Q: The target is a nucleotidyltransferase family protein from cf. Phormidesmis sp. LEGE 11477.

Target sequence: MIHQPTSQSDQSHQLARSLDRQFVLDRIQANSNTLQTFNIQSLELFGSVARDEAALSSDLDFLVEFKGPATLRGYMGLKSFLEDLFGCSVDLVSRKKLKPIIRDSVLKEAIRVA

Starting antibody Fv, with heavy (HC) and light (LC) chains each numbered sequentially: VH: DVQLVESGGGLVQPGGSRKLSCSASGFTIEFNSMHWVRQAPEKGLEWVAYILHFGLVKYYADTVKGRFTISRDDPKNTLFLQMTSLRSEDTAMYYCVRFNLVESENKGNFWGQGTTLTVSS VL: DIVMTQATSSVPVTPGESVSISCRSSKSFVYFSGFTLLYWFLQRPGQSPQLLIYRASNRYSGVPDRFSGSGSGTAFTLTISRLEAEDVGVYYCMQTYEFTYTFGAGTKLELK

The two are predicted to dock like this:
Amino acid sequence: MIHQPTSQSDQSHQLARSLDRQFVLDRIQANSNTLQTFNIQSLELFGSVARDEAALSSDLDFLVEFKGPATLRGYMGLKSFLEDLFGCSVDLVSRKKLKPIIRDSVLKEAIRVA
Amino acid sequence: DVQLVESGGGLVQPGGSRKLSCSASGFTIEFNSMHWVRQAPEKGLEWVAYILHFGLVKYYADTVKGRFTISRDDPKNTLFLQMTSLRSEDTAMYYCVRFNLVESENKGNFWGQGTTLTVSS
Amino acid sequence: DIVMTQATSSVPVTPGESVSISCRSSKSFVYFSGFTLLYWFLQRPGQSPQLLIYRASNRYSGVPDRFSGSGSGTAFTLTISRLEAEDVGVYYCMQTYEFTYTFGAGTKLELK
């Protein structure tokens, strides 16, 4: 039995952050059929949630690559669907449009979710 | 000022069909997900259907799946609910709704005044 | 589908008191510590519903601070401190976890 509040609090925070990442993975997987309608080559989670470092108010960050040319309708549709899906702001970034300065750091942490 | 105005309700026999309309003003539905929510007399709220902007994704409550179709005409700023095989339990006030469940400073949650559908012999 | 249960259908209230309204889900939202997709609406008599609380504990812009939401897992609570007469109406919880939105049956607050 853990008797020290600090030890118990640390374990609870680590589990909560892991569950946030796992929630995103599970929810994307549960909607994989719908996601196919957006003609995406890949969808990857990055940023604080991917690193298990999210604060309670964190936004979600996704990288997307479309099978064909990116269109405004396709991009806006996917971004809005993800925001409806998670009830929070979503930053949706084109994988092909990553600035060179940040490309390596983003790709190191990215986790394929679709 | 934002308005959502529903129309097309009224009395329908069981097994019948009806198409509800919702005209939006003060914002364009083109860039918004839209919903239908209903409320039977002296009952609670029941979500009915969802349509993503551009019509790319649609979802339905199990109670209406296969019988109801949500659609949109973005140039006319109008949302629709096509209902078939109507049952007495479909009797309700039907609301056109724009939800904004993401934090927002601009108060993006809009409900119409509703249109009443009565399914009765 | 996720079933949302509001066990209490009506609560008589007096202005100035504190009131709590409960909502339980048929599925645990433990995975959602930062993404609890649970919302509270108020429908005042003769009015359309309005959003009060989003993601279990966050007040929507313009909502007075006497309203607060709490809970996790399967059990959620809306608390109204120092209730005012205009707070009467029907309170609904709603979930969007399975994406098919589901409302609770509502809890009516009425004077006296």

A: All structures and binding effects here are computed estimates, untested by experiment.

Q: Which way, if any, do HC tyrosine 50 to serine and LC phenylalanine 99 to serine move predicted binding?

A: Downward, so the starting design remains the template. HC Tyr50 hydrogen-bonds to target Asp84, and LC Phe99 rests against target Phe81, Asp84 and Leu85. The serines keep none of this, probably being too short to reach that helix.

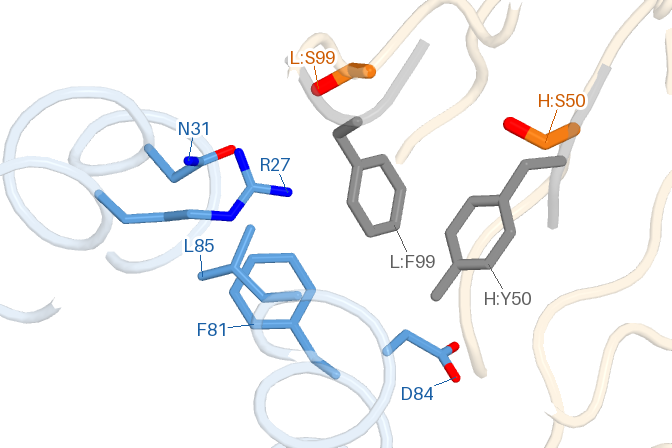
HC tyrosine 50 and LC phenylalanine 99 to serine near target Phe81, Asp84 and Leu85, with old side chains gray, new ones orange and target residues blue. The close-ups each come from a single predicted structure, whose polar contacts are dashed; the text counts only contacts that most of the models share.

Q: How does modeled binding shift with LC tyrosine 31 to methionine and LC threonine 96 to valine?

A: It shifts upward, and both edits enter the template. LC Met31 keeps tyrosine's contact with target Phe23 and trades target Leu19 for Phe86. A flexible, nonpolar chain plausibly suits these rings. LC Val96 loses a backbone hydrogen bond to target Arg27, though neither edit's contribution is isolated.

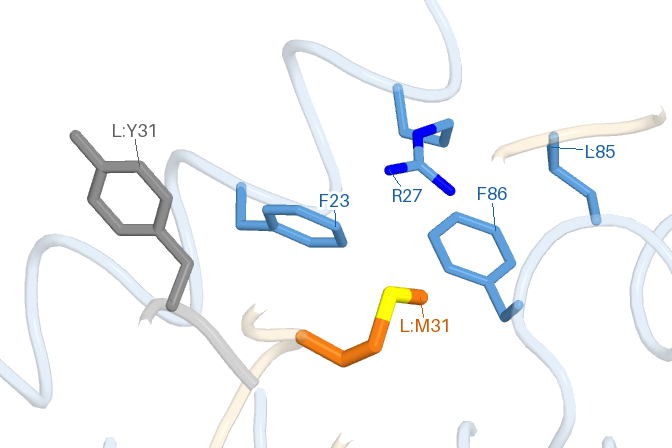
LC tyrosine 31 to methionine near target Phe23 and Phe86, with the old binder overlaid on the new pose.

Q: With HC phenylalanine 31 to tyrosine and HC leucine 101 to histidine, does the variant retain, exceed or fall short of the template's predicted binding?

A: It falls short. HC Phe31 touches target Leu72, Arg73 and Met76, with a backbone hydrogen bond to target Ser80; tyrosine keeps only Met76. HC His101, like leucine, merely grazes the target, offering little in return.

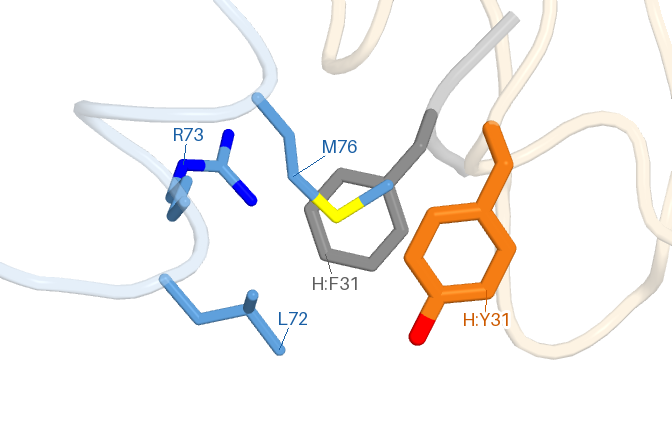
HC phenylalanine 31 to tyrosine beside target Leu72, Arg73 and Met76.

Q: Do LC valine 30 to isoleucine and LC phenylalanine 99 to isoleucine give better predicted affinity?

A: No, poorer. LC position 30 stays peripheral, and LC Ile99 meets the same target Phe81, Asp84 and Leu85 as before. A flat ring may fit better than a branched chain, but the contacts leave the drop unexplained.

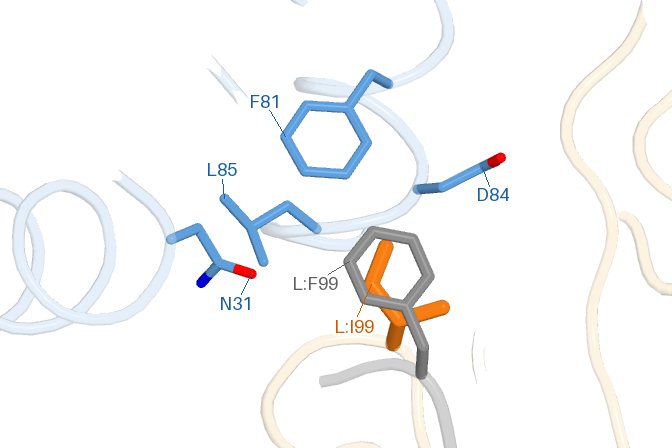
LC phenylalanine 99 to isoleucine near target Phe81, Asp84 and Leu85.

Q: Where does predicted binding go with HC tyrosine 50 to arginine, LC tyrosine 97 to tryptophan and LC phenylalanine 99 to serine?

A: Sharply downward. HC Arg50 replaces the hydrogen bond to target Asp84 with a salt bridge, and LC Trp97 engages target Phe23 and Arg27. However, LC Ser99 leaves target Phe81 and Leu85, and the gains apparently cannot offset that lost hydrophobic cover.

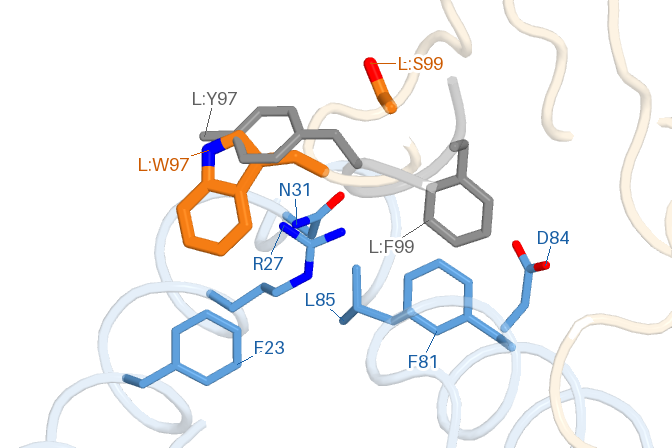
LC phenylalanine 99 to serine and tyrosine 97 to tryptophan near target Phe23, Arg27, Phe81 and Leu85.

Q: What shift, if any, is expected from HC histidine 53 to tryptophan, HC tyrosine 59 to aspartate and LC phenylalanine 32 to leucine?

A: A large fall in predicted binding. HC Trp53 gains contact around target Met76, while HC Asp59 loses tyrosine's light touch. LC Phe32 sits among target Asp20, Phe23, Val49, Leu60, Phe86 and Cys88, but leucine reaches only Asp20 and Phe23, likely underfilling this hydrophobic pocket.

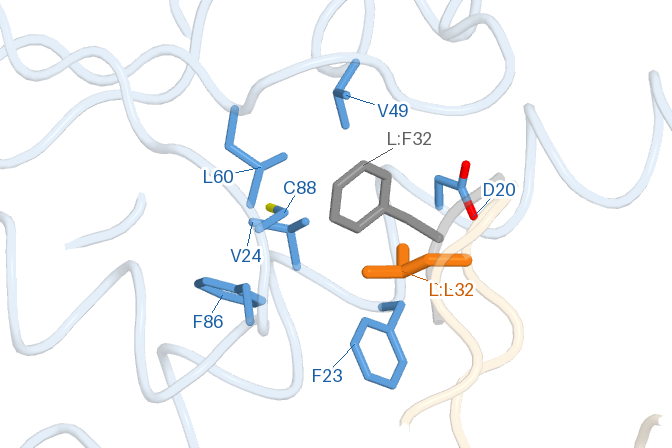
LC phenylalanine 32 to leucine among target Phe23, Val49, Leu60, Phe86 and Cys88.

Q: How do HC serine 104 to aspartate and LC leucine 37 to proline compare with the template in predicted binding?

A: They fall short. Neither residue at HC position 104 makes lasting target contact. LC Pro37 loses leucine's contact with target Gly87, and LC Met31 leaves target Phe86, suggesting that proline's constrained backbone disturbs the loop.

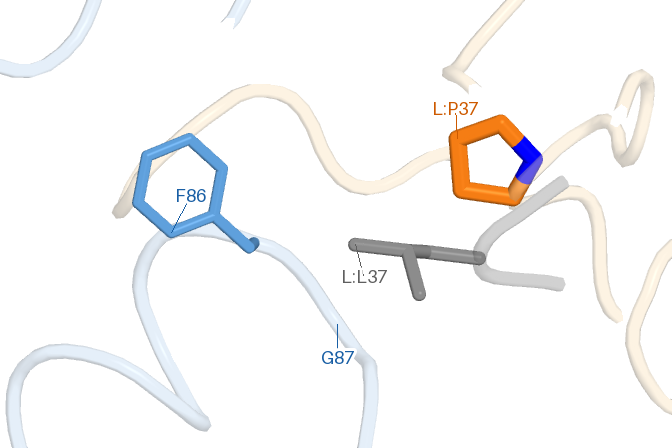
LC leucine 37 to proline near target Phe86 and Gly87.

Q: Is modeled affinity better with LC arginine 55 to isoleucine and LC phenylalanine 99 to isoleucine?

A: No, far poorer. LC position 55 skims the target either way. This time LC Ile99 loses target Phe81, and LC Glu98 loses its salt bridge to target Arg27. Both losses could contribute.

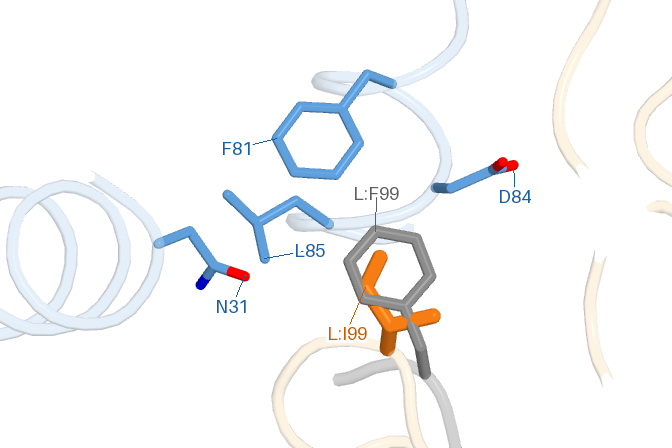
LC phenylalanine 99 to isoleucine beside target Asn31, Phe81, Asp84 and Leu85.

Q: In what direction do HC histidine 53 to alanine and LC serine 33 to asparagine move computed binding?

A: Upward, and both are carried forward. HC position 53 makes only glancing contact before and after, while LC Asn33 gives up hydrogen bonds to target Asp20 and Ala55. The gain may be indirect: HC Phe54 now meets target Met76 and Gly77, perhaps because alanine leaves it room.

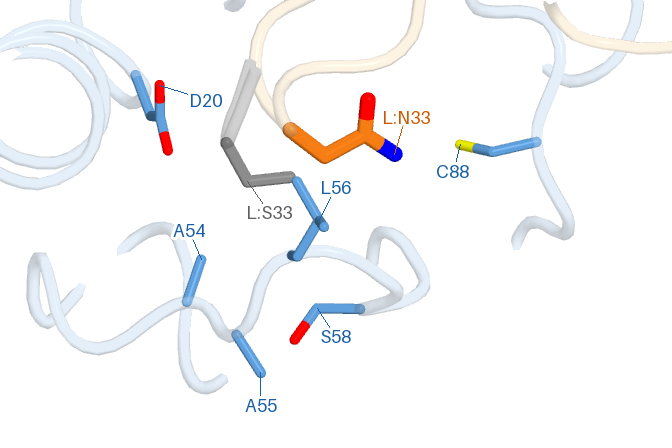
LC serine 33 to asparagine near target Asp20, Ala55, Leu56 and Ser58.

Q: Does predicted binding shift with HC phenylalanine 54 to histidine, HC valine 57 to tyrosine and LC glutamate 98 to histidine?

A: It shifts far downward. HC His54 trades target Arg73, Met76 and Gly77 for Phe38. HC Tyr57 loses valine's contacts with target Phe38 and Phe81, perhaps through excess bulk. LC His98, lacking the negative charge, forfeits the salt bridge to target Arg27.

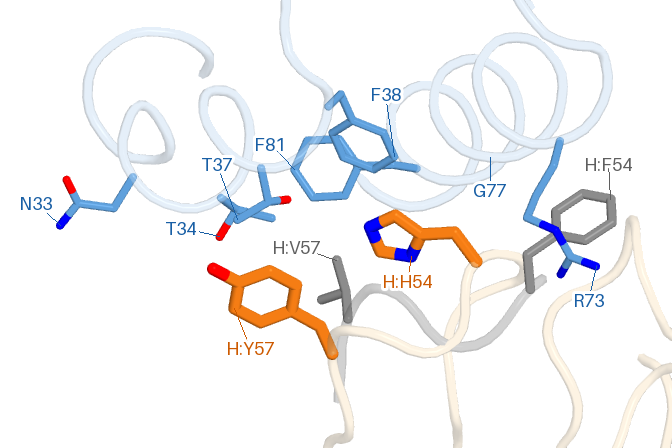
HC phenylalanine 54 to histidine and valine 57 to tyrosine near target Thr34, Phe38, Arg73 and Phe81.

Q: Is the template's predicted binding retained, exceeded or missed with HC phenylalanine 54 to glutamine and LC phenylalanine 32 to histidine?

A: It is missed. HC Gln54 also abandons the target Met76 patch for Phe38. LC His32 stays in the pocket, gaining target Phe86 but losing Asp20 and Val49. Polar replacements probably suit these largely nonpolar surfaces less well.

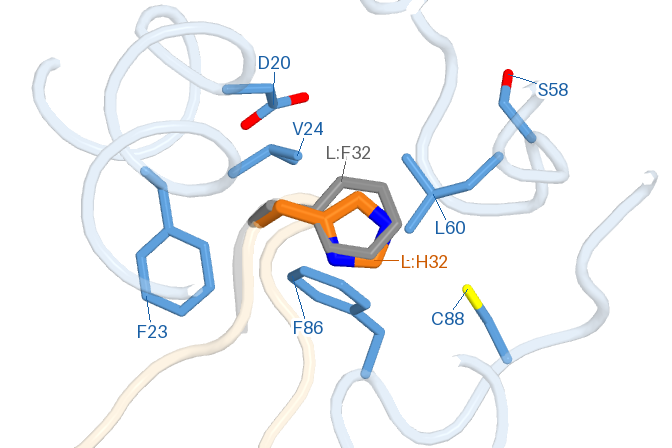
LC phenylalanine 32 to histidine among target Phe23, Val24, Leu60, Phe86 and Cys88.

Q: Does predicted affinity improve with HC tyrosine 50 to threonine, LC asparagine 33 to glutamine and LC phenylalanine 99 to tryptophan?

A: No, it is poorer. LC Gln33 adds a hydrogen bond to the target Phe86 backbone, and LC Trp99 keeps phenylalanine's contacts while bonding to target Asn31. But HC Thr50 loses target Asp84, and HC Leu52 and Val57 shed hydrophobic contacts, which may outweigh those additions.

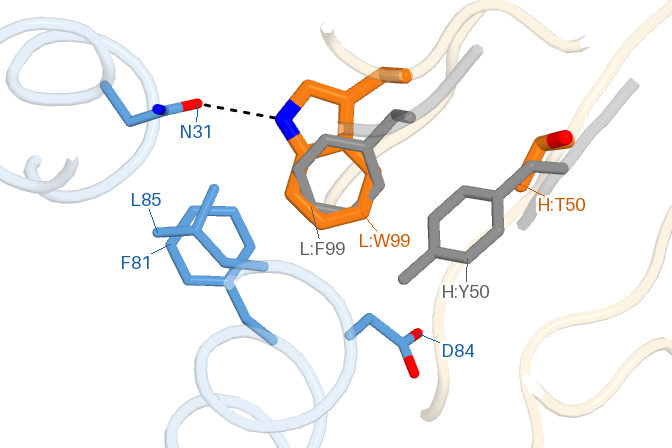
LC phenylalanine 99 to tryptophan and HC tyrosine 50 to threonine near target Asn31, Phe81 and Asp84.

Q: Which way is binding expected to move with HC phenylalanine 31 to valine and HC serine 33 to arginine?

A: Downward. HC Val31 loses target Leu72 and Met76. HC Arg33 replaces serine's hydrogen bond to target Asp84 with salt bridges to Glu83 and Asp84. Its bulk may unsettle its neighbors, since HC Tyr50, Leu52 and Phe54 each lose a contact.

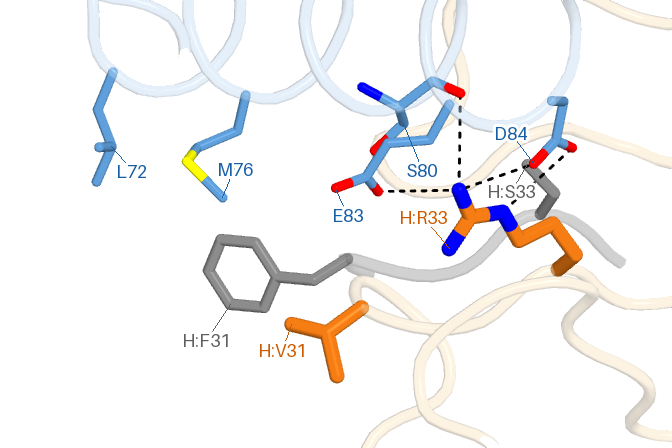
HC serine 33 to arginine and phenylalanine 31 to valine near target Met76, Glu83 and Asp84.

Q: How does computed binding respond to HC leucine 52 to isoleucine and LC glycine 34 to arginine?

A: It shifts downward. LC Arg34 reaches beyond glycine to hydrogen-bond with the target backbone at Ala55, Leu56 and Ser58. However, HC Ile52 loses leucine's close fit against target Phe38, Ser80 and Phe81, suggesting that where the side chain branches matters.

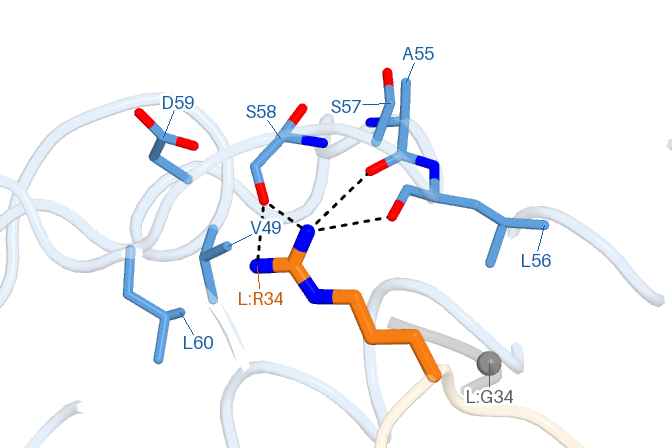
LC glycine 34 to arginine beside target Ala55, Leu56 and Ser58.

Q: With LC asparagine 33 to tryptophan and LC phenylalanine 35 to tyrosine, does predicted binding match, exceed or trail the template's?

A: It roughly matches, and the template is unchanged. LC Trp33 gains firmer contact with target Ala54, Leu60 and Cys88, while LC position 35 stays marginal. LC Met31 loses target Phe86 and LC Phe32 loses target Val49, so gains and losses may cancel.

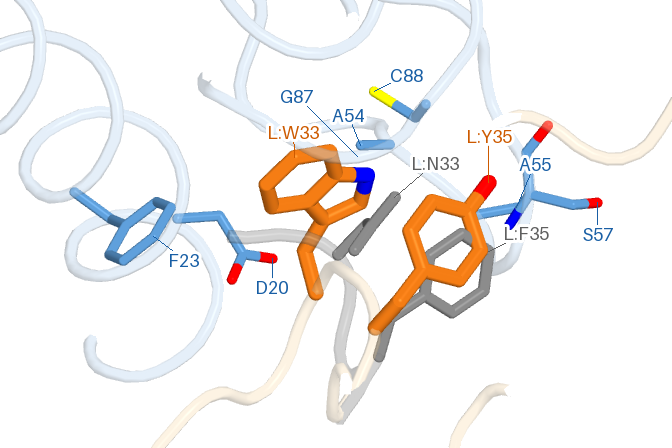
LC asparagine 33 to tryptophan and phenylalanine 35 to tyrosine near target Ala54, Gly87 and Cys88.

Q: Do HC phenylalanine 31 to glutamate, HC leucine 101 to valine and LC phenylalanine 29 to leucine give better modeled affinity?

A: Yes, better, and all three join the template. HC Val101 settles against target Asp84, which leucine only brushed. HC Glu31 gives up target Leu72 and Met76, and LC position 29 still has no lasting contact. Elsewhere, HC Asp74 forms a salt bridge with target Arg73, and LC Asn33 bonds backbone to backbone with target Ser57. The benefit may come from this overall reseating.

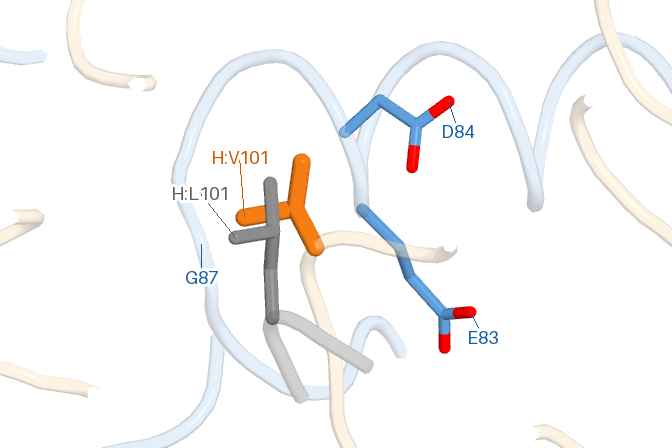
HC leucine 101 to valine near target Glu83, Asp84 and Gly87.

Q: Where do HC leucine 52 to tyrosine, HC valine 101 to tyrosine and LC phenylalanine 32 to asparagine take predicted binding?

A: Far downward, with no reliable placement on the target. HC Leu52's fit against target Phe38 and Phe81, HC Val101's against target Asp84 and LC Phe32's in its pocket all change at once. Crowding and lost hydrophobic contact are plausible causes, but the new contacts cannot be read.

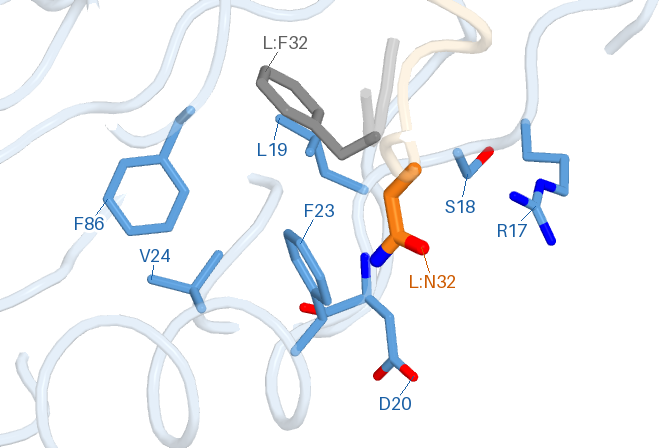
LC phenylalanine 32 to asparagine with target Asp20, Phe23, Val24 and Phe86.

Q: Which design is best overall?

A: The template, whose confidently modeled interface is predicted to bind far better than the start. It carries HC Glu31, Ala53 and Val101, and LC Leu29, Met31, Asn33 and Val96.

Its sequence: VH: DVQLVESGGGLVQPGGSRKLSCSASGFTIEENSMHWVRQAPEKGLEWVAYILAFGLVKYYADTVKGRFTISRDDPKNTLFLQMTSLRSEDTAMYYCVRFNVVESENKGNFWGQGTTLTVSS VL: DIVMTQATSSVPVTPGESVSISCRSSKSLVMFNGFTLLYWFLQRPGQSPQLLIYRASNRYSGVPDRFSGSGSGTAFTLTISRLEAEDVGVYYCMQVYEFTYTFGAGTKLELK

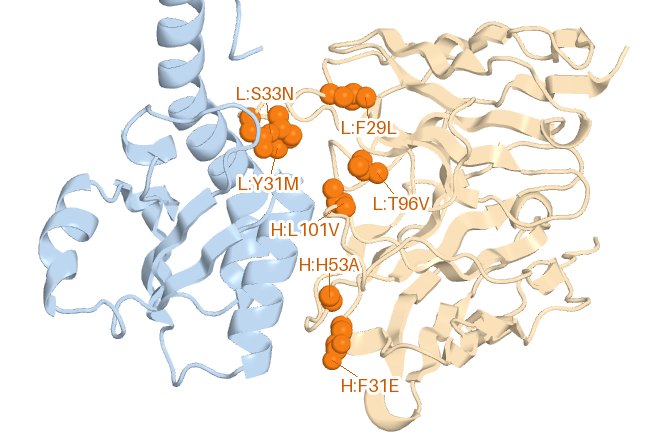
The final complex, with the target pale blue, the binder pale orange and side chains changed from the start as orange spheres.

Q: What does this target want from a binder?

A: Edits always came in groups, so single-position lessons are inferences. The predictions favor nonpolar cover of two patches. LC Phe32 fills the pocket lined by target Phe23, Val24, Val49, Leu60, Phe86 and Cys88, with flexible LC Met31 alongside. HC Leu52 and Val57 cover target Phe38 and Phe81. They also favor phenylalanine at HC position 54, by target Met76, and at LC position 99, although that ring is not among the final model's main contacts.

Around these patches, the favored design offers hydrogen bonds from HC Ser33 and Tyr50 to target Asp84, acidic HC Glu30 and Asp74 for target Arg73, and compact side chains at HC positions 53 and 101.

The predictions argue against smaller or more polar replacements for LC Phe32, reshaping HC Leu52, replacing HC Tyr50 or LC Phe99, and trading hydrophobic fit for extra salt bridges or hydrogen bonds.